Reshaping a minibinder against a Rubritalea DUF4157 protein

We begin with a 70-residue, three-helix minibinder set against a DUF4157 domain-containing protein from Rubritalea. Every complex here is modeled, and every binding outcome is a prediction drawn from those models rather than a measurement.

The target, possibly one domain of that protein: MQAWLAHTLSYLSSPIAALWVGHHEVIIRSTGRRLNEKELEHCQKLGIQHAEDIRVKIVARVPSPVPCWLERLCQKFGFPVGSAAGICFRYGIYLDERYSGNPSLLRHELVHTAQYERFGSLKAFLKTYLFECLHFGYSRSPLETEAQESQ

The starting binder: LDLSDFSPDEQDAIRFVAGIEAHMIYDVTGGHPDATAEHLAAAAEIVLNDGVTDDDIEEMVLRIRRIAAQ

The two are predicted to dock like this:
């Protein structure tokens, strides 16, 4: 999608995205597990300052920002179709139970926690991440590429 | 927002983002916009502590209503 439109849409949508992220973070932080010692050590390598706040919840299906009825538009704009193996909501992380035994999945999502901390604001991070996904496509987002390379 | 002023590709992009936003609101409200006010209040408290204002939230609601009316 063209940069001017991606910028405009990401700016206008970031408050709703922040509300959605905050909603799921609350749920995960009330019901999720803490990180173990190896996972906390990895957080130190990533520069995560508040790793003790992180909670992980194993679920049958990870919530998606994109409904299934938008599949054609997902393909057009380079967004993945179907449910993800994991998703990061700042300090709350969902992992799909089918993939939760793979440590690299959690390490991928922890990179996003580090990114949230670096931006210092839910709105600021989500505006940038949505812009990258709309403009470059999901797999070419610099923020997503960082997480993929750190697995 | 008058979509007829945009190209077909621009209209697709606007509908895509509006559909994502509508889905996020539907997800947060548990499928009943009025039934999950407690969940919205909890999420809004986190978001407000992160610098999102009440005016930002009101704009989100008005935008969703405008898109749903099309």

The binder's first helix runs along a largely nonpolar face. At one end, its Asp9 and Asp12 form salt bridges with target Lys76, and its Phe16 nestles among target Leu73, Phe77, Phe79 and Leu134. At the other, its Met24, Asp27 and Val28 meet target Trp20. The remaining helices and their connecting loop cover the target from Pro15 to Val26 and reach its Lys123.

Each variant makes one or more swaps in the binder and is compared with the current lead, initially this starting design.

Variant 1. Our first swap is Asp12Phe. The aspartate lies against target Leu73 and Phe77 and pairs with target Lys76. Computed binding goes down, and we keep the starting design. The model cannot place this variant reliably, so we have no new contacts to read. A bulky ring may suit this spot poorly because it offers the lysine no polar partner.

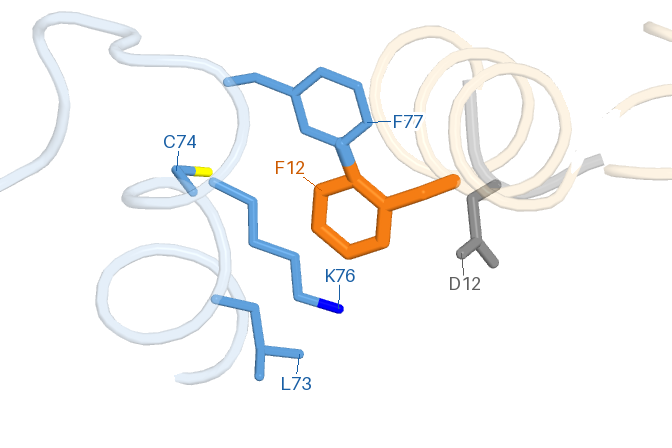
Asp12Phe beside target Leu73, Lys76 and Phe77, with the old side chain gray, the new one orange and target residues blue. Dashes in these pictures mark polar contacts in a single prediction; some don't hold up in repeat predictions, and the text doesn't count them.

Variant 2. Glu21Met replaces an acid resting against target Ser13 and Ile16. The result is a better predicted binder and becomes the current lead. Methionine keeps the same neighbors, while binder Val28 picks up target Leu19 and binder Met60 loses it. The likely benefit is removing an unpaired charge from beside a nonpolar side chain.

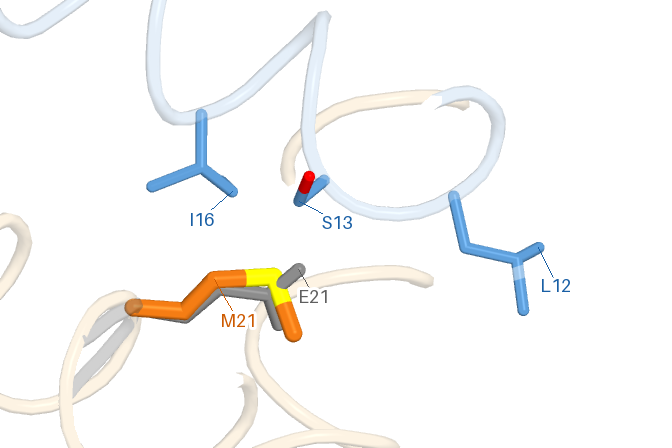
Glu21Met with target Leu12, Ser13 and Ile16.

Variant 3. Phe6Met changes a loop residue that only grazes target Trp4. Computed binding holds about level, so the lead stays. Methionine is just as peripheral, and although binder Glu10 loses touch with Trp4, this edge seems to contribute little.

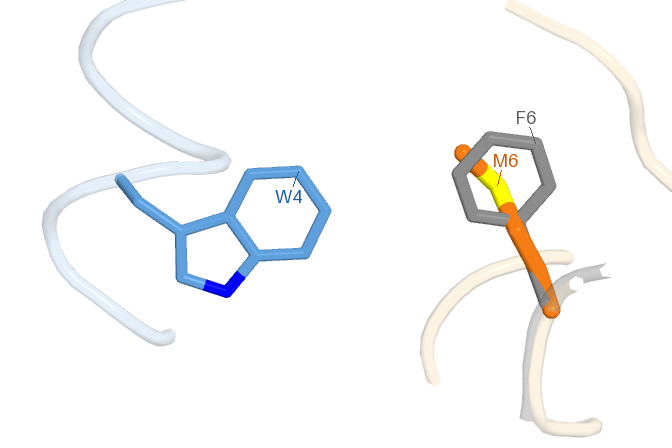
Phe6Met near target Trp4.

Variant 4. Now take Met24Leu, where methionine sits among target Ala17, Trp20 and Pro65. Predicted binding is essentially unchanged, and the swap is not kept. Leucine gives up Ala17 but retains the tryptophan and proline, which may be enough for a nonpolar side chain here.

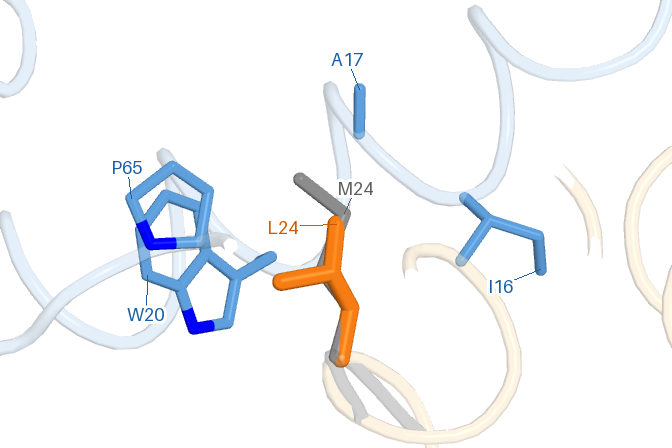
Met24Leu among target Ile16, Ala17, Trp20 and Pro65.

Variant 5. Met24Ile + Val52Tyr revisits that methionine and changes a loop valine touching target Pro15 and Lys123. The pair is predicted to bind more weakly and is dropped. Isoleucine meets target Ile16, Trp20 and Pro65. Tyrosine spreads to target Ala18 and Leu122 and hydrogen bonds to target Ser14, but binder Asp50 loses its hydrogen bonds to target Ser121 and Lys123. The larger ring may disturb the loop, though we cannot separate the two swaps.

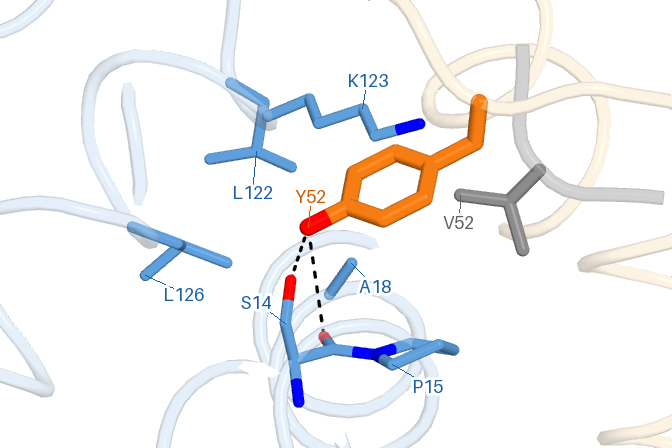
Val52Tyr with target Ser14, Pro15, Ala18, Leu122 and Lys123.

Variant 6. With Asp12Gln we return to an aspartate that, in the current lead, pairs with target Arg72 and Lys76 and touches target Leu73 and Phe77. Computed binding hardly moves, and the aspartate stays. Glutamine keeps the nonpolar contacts and hydrogen bonds to Lys76. Read alongside the phenylalanine, this suggests that polarity matters here more than a full charge.

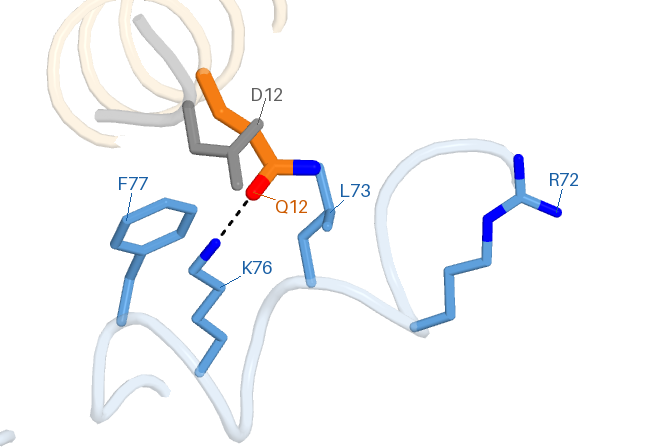
Asp12Gln with target Arg72, Leu73, Lys76 and Phe77.

Variant 7. Next comes Asp27Tyr + Ala35Tyr. The aspartate hydrogen bonds to target Trp20 and His24, while the alanine just brushes target His23 and Ile27. This is a far poorer predicted binder, and we discard it. No dependable arrangement of the complex emerges. Lost hydrogen bonds or crowding by either ring could be responsible.

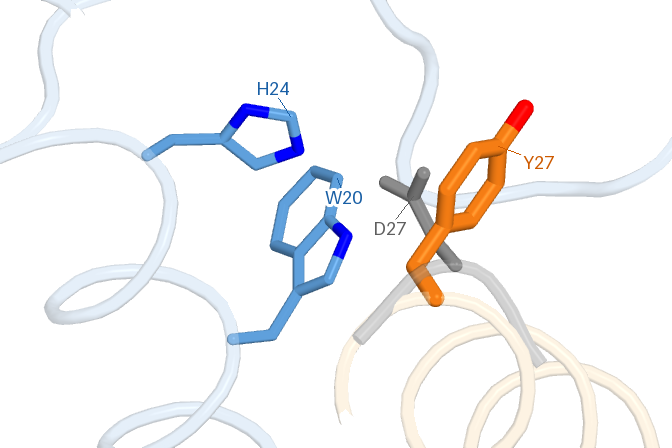
Asp27Tyr beside target Trp20 and His24.

Variant 8. Val47Leu lengthens a second-helix residue that touches target Ala18 and Leu19. Computed binding goes up sharply, and this becomes the current lead. Leucine contacts target Pro15 and Leu19, and its backbone hydrogen bonds to target Lys123, as does that of binder Asn49. Binder Asp54 gains a salt bridge with target Arg90. Leucine's longer reach and greater comfort in a helix probably help this part of the binder settle differently.

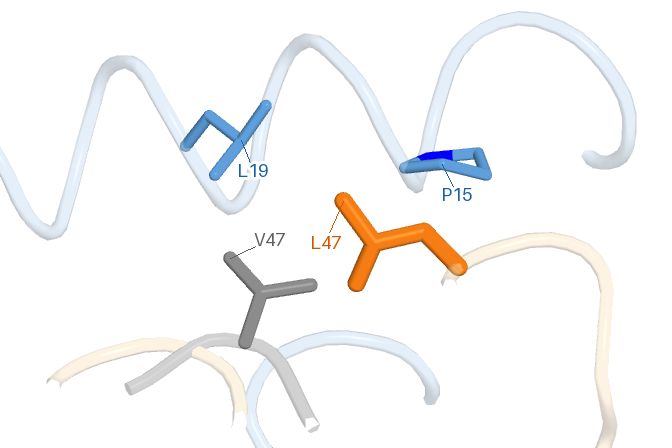
Val47Leu with target Pro15 and Leu19, the old binder laid onto the new pose.

Variant 9. Ala13Asp changes a small residue tucked against target Met1 and Phe77. The variant is predicted to bind more weakly, so alanine stays. The new aspartate leaves Phe77 and pairs with target Lys76, while binder Asp9 and Asp12 both lose their bridges to that lysine. It seems to compete for a partner already taken, at the expense of a nonpolar contact.

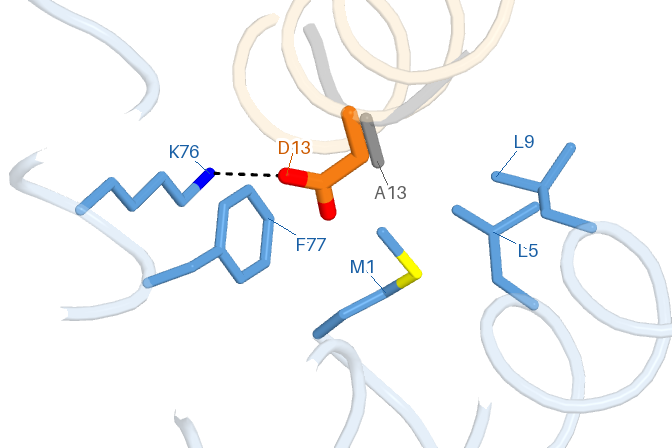
Ala13Asp with target Met1, Lys76 and Phe77.

Variant 10. Ala44Arg alters a residue that scarcely reaches target Ile16. Computed binding goes down steeply, and the lead stands. Arginine only skims target Leu19, yet the backbone hydrogen bonds from binder Leu47 and Asn49 to target Lys123 disappear, along with the bridge from binder Asp54 to target Arg90. Accommodating a long, charged side chain probably unsettles the neighboring region.

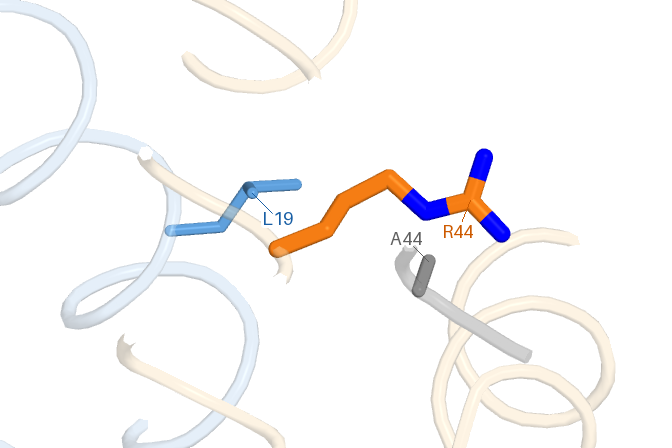
Ala44Arg near target Leu19, the old binder laid onto the new pose.

Variant 11. In Ile20Phe + Met21Ser, the outgoing isoleucine touches target Val66, and the methionine touches target Ser13 and Ile16. The pair is predicted to bind much more tightly and becomes the current lead. Phenylalanine stays with Val66 and serine with Ile16. Elsewhere, binder His39 gains target Ile16 and Leu19, and binder Ala42 gains Leu19, while binder Leu47 loses Leu19 and its bond to target Lys123. Moving bulk between adjacent positions may let the helices seat better, but neither swap can claim the credit alone.

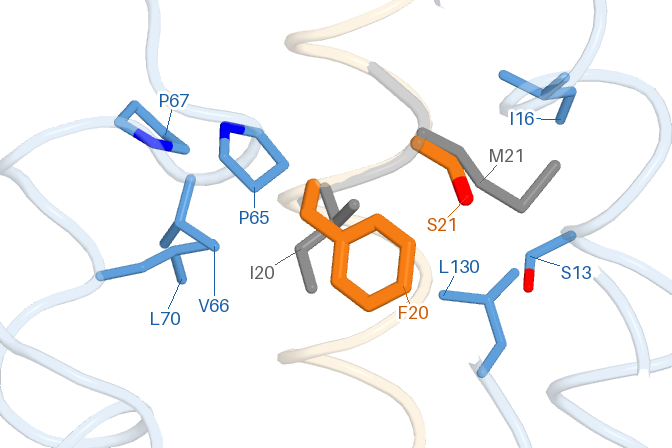
Ile20Phe + Met21Ser with target Ser13, Ile16, Pro65, Val66 and Pro67.

Variant 12. Val28Lys replaces a valine lying against target Trp20 and His23. We get a much poorer predicted binder and keep the valine. The complex is too uncertain to interpret, but a long, charged chain is plausibly a bad substitute for a compact nonpolar one against these rings.

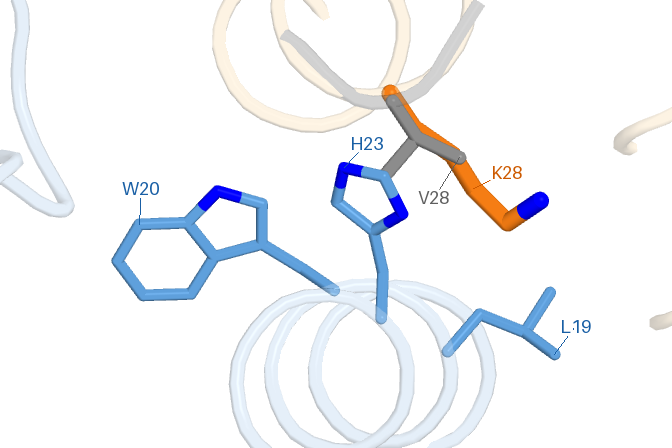
Val28Lys with target Leu19, Trp20 and His23.

Variant 13. Asp9Phe changes an aspartate that forms a salt bridge with target Lys76. Computed binding goes down a long way, and the swap is dropped. The ring does contact target Met1, Lys76 and Phe77, but the bridge is gone and binder Phe16 loses target Val66. The added nonpolar surface apparently cannot make up for those losses.

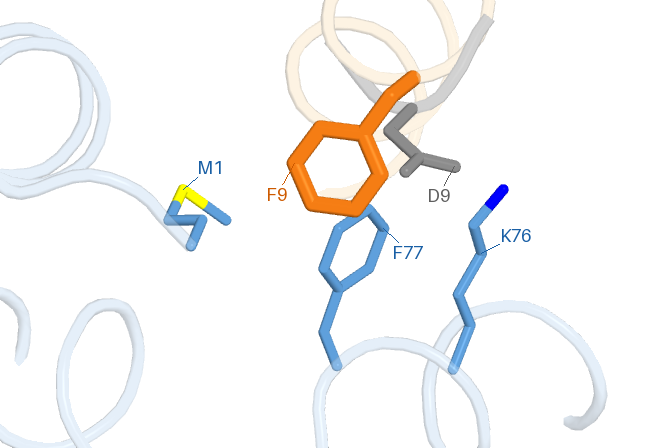
Asp9Phe with target Met1, Lys76 and Phe77.

Variant 14. Consider Val17Ala + Leu62Ile, where valine touches target Leu9 and Leu134, and leucine touches target Val26. This variant is predicted to bind far more weakly, leaving the lead in place. Alanine reaches only Leu9, isoleucine makes no lasting contact, and binder His39 and Ala42 lose target Leu19. Both swaps thin the nonpolar packing, so either could be at fault.

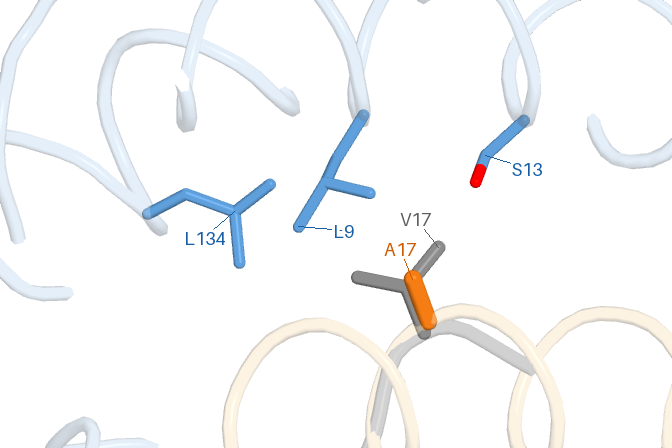
Val17Ala with target Leu9, Ser13 and Leu134.

Variant 15. The next pair is His23Leu + Ile57Val. The binder's histidine hydrogen bonds to the backbone of target Ser64 and lies along target Pro65, Val66 and Pro67, while the isoleucine touches target Ala18. Computed binding goes down markedly, and neither swap is kept. Valine retains Ala18, but leucine holds only Pro67, and binder Phe16 and Phe20 lose Val66. A loosened grip on this target loop is a likely cause, although the histidine swap is not tested alone.

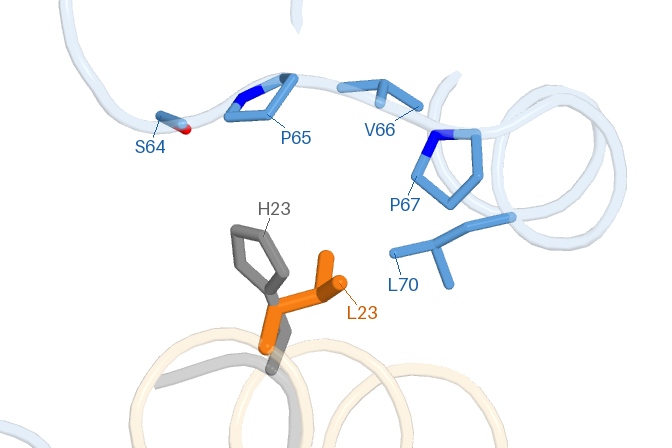
His23Leu beside the target stretch from Ser64 to Pro67.

Variant 16. Leu47Phe enlarges a residue that by now rests against target Tyr11, Leu12 and Pro15. Predicted binding is about the same, so leucine stays. Phenylalanine has the same partners, suggesting that the patch has room for a ring but gains nothing from it.

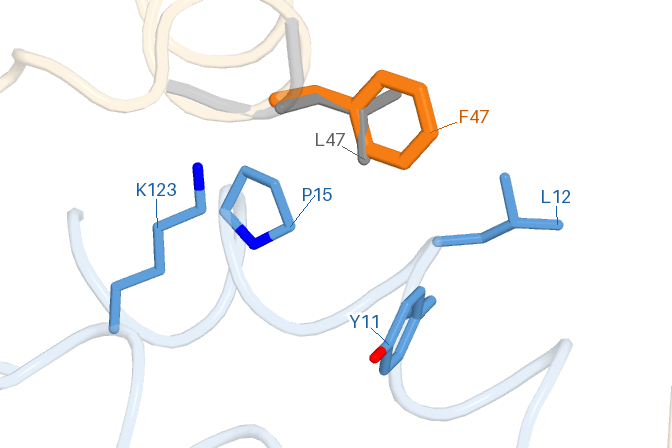
Leu47Phe with target Tyr11, Leu12 and Pro15.

Variant 17. In Ala13Met + Asp54Gly, the alanine touches target Met1 and Phe77, and the aspartate sits by target Ser121, hydrogen bonding to target Tyr116 and the backbone of Leu122. The result is a far poorer predicted binder and is set aside. Methionine reaches target Leu5, Ala6, Leu9, Phe77 and Leu134, glycine holds no steady contact, and the binder shifts position. Extra bulk may push the first helix aside, or glycine may cost an anchor and loosen the third.

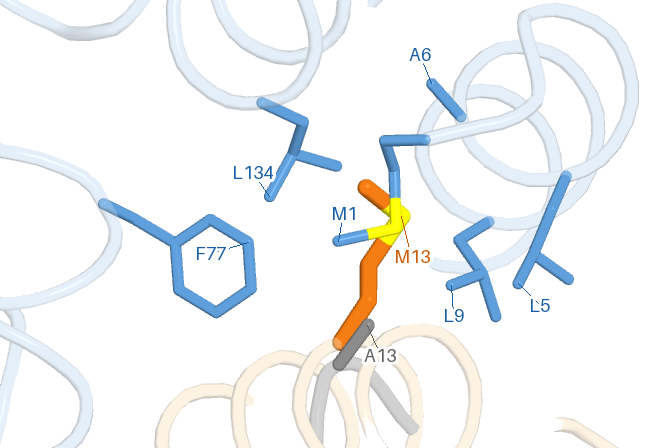
Ala13Met among target Met1, Leu5, Leu9, Phe77 and Leu134.

Variant 18. Ile46Met changes a residue that touches target Pro15, Leu19 and Lys123 and hydrogen bonds to that lysine through its backbone. Computed binding shows no clear change, and isoleucine stays. Methionine keeps Pro15, Leu19 and the backbone bond, which may be why it is tolerated even though binder Asp50 loses its salt bridge to Lys123.

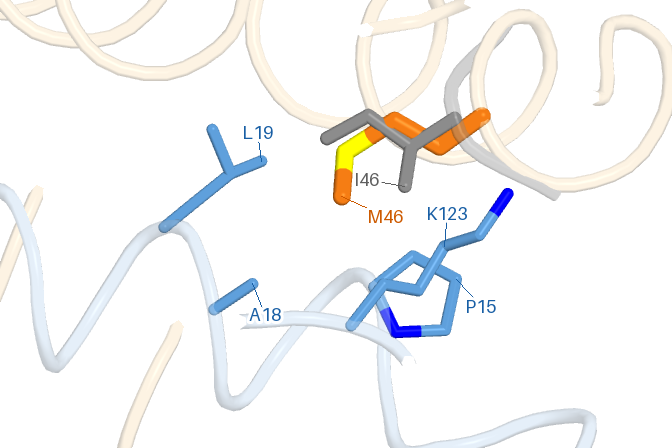
Ile46Met with target Pro15, Leu19 and Lys123.

The best design overall is variant 11, carrying Ile20Phe + Glu21Ser + Val47Leu relative to the start. It is a far better predicted binder than the starting design, with a confidently modeled interface.

Its sequence: LDLSDFSPDEQDAIRFVAGFSAHMIYDVTGGHPDATAEHLAAAAEILLNDGVTDDDIEEMVLRIRRIAAQ

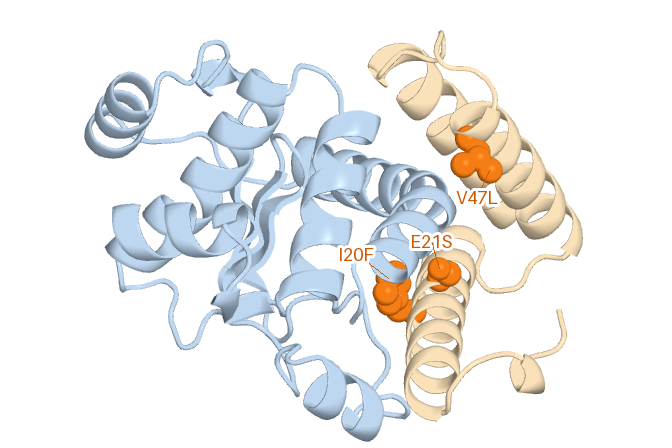
The whole final complex, with the target pale blue, the binder pale orange and side chains that differ from the start as orange spheres.

So what does this target want? The predictions favor a nonpolar core along the binder's first helix: Phe16 and Val17 against the patch around target Leu134, methionine or leucine at 24 and valine at 28 against target Trp20, and a small Ala13. They favor Phe20 together with Ser21, and an uncharged residue at 21 beside target Ile16. On the second helix, they favor isoleucine or methionine at 46 and leucine or phenylalanine at 47, around target Pro15.

Around that core, the predictions favor binder Asp9 and a polar residue at 12 facing target Lys76. Binder His23, Asp27 and Asp54 supply hydrogen bonds that look worth keeping, though each is changed only alongside another swap. They disfavor phenylalanine at 9 or 12, an extra acid at 13, and long positive side chains at 28 or 44. New contacts at one position do little for predicted binding when established ones are lost around it.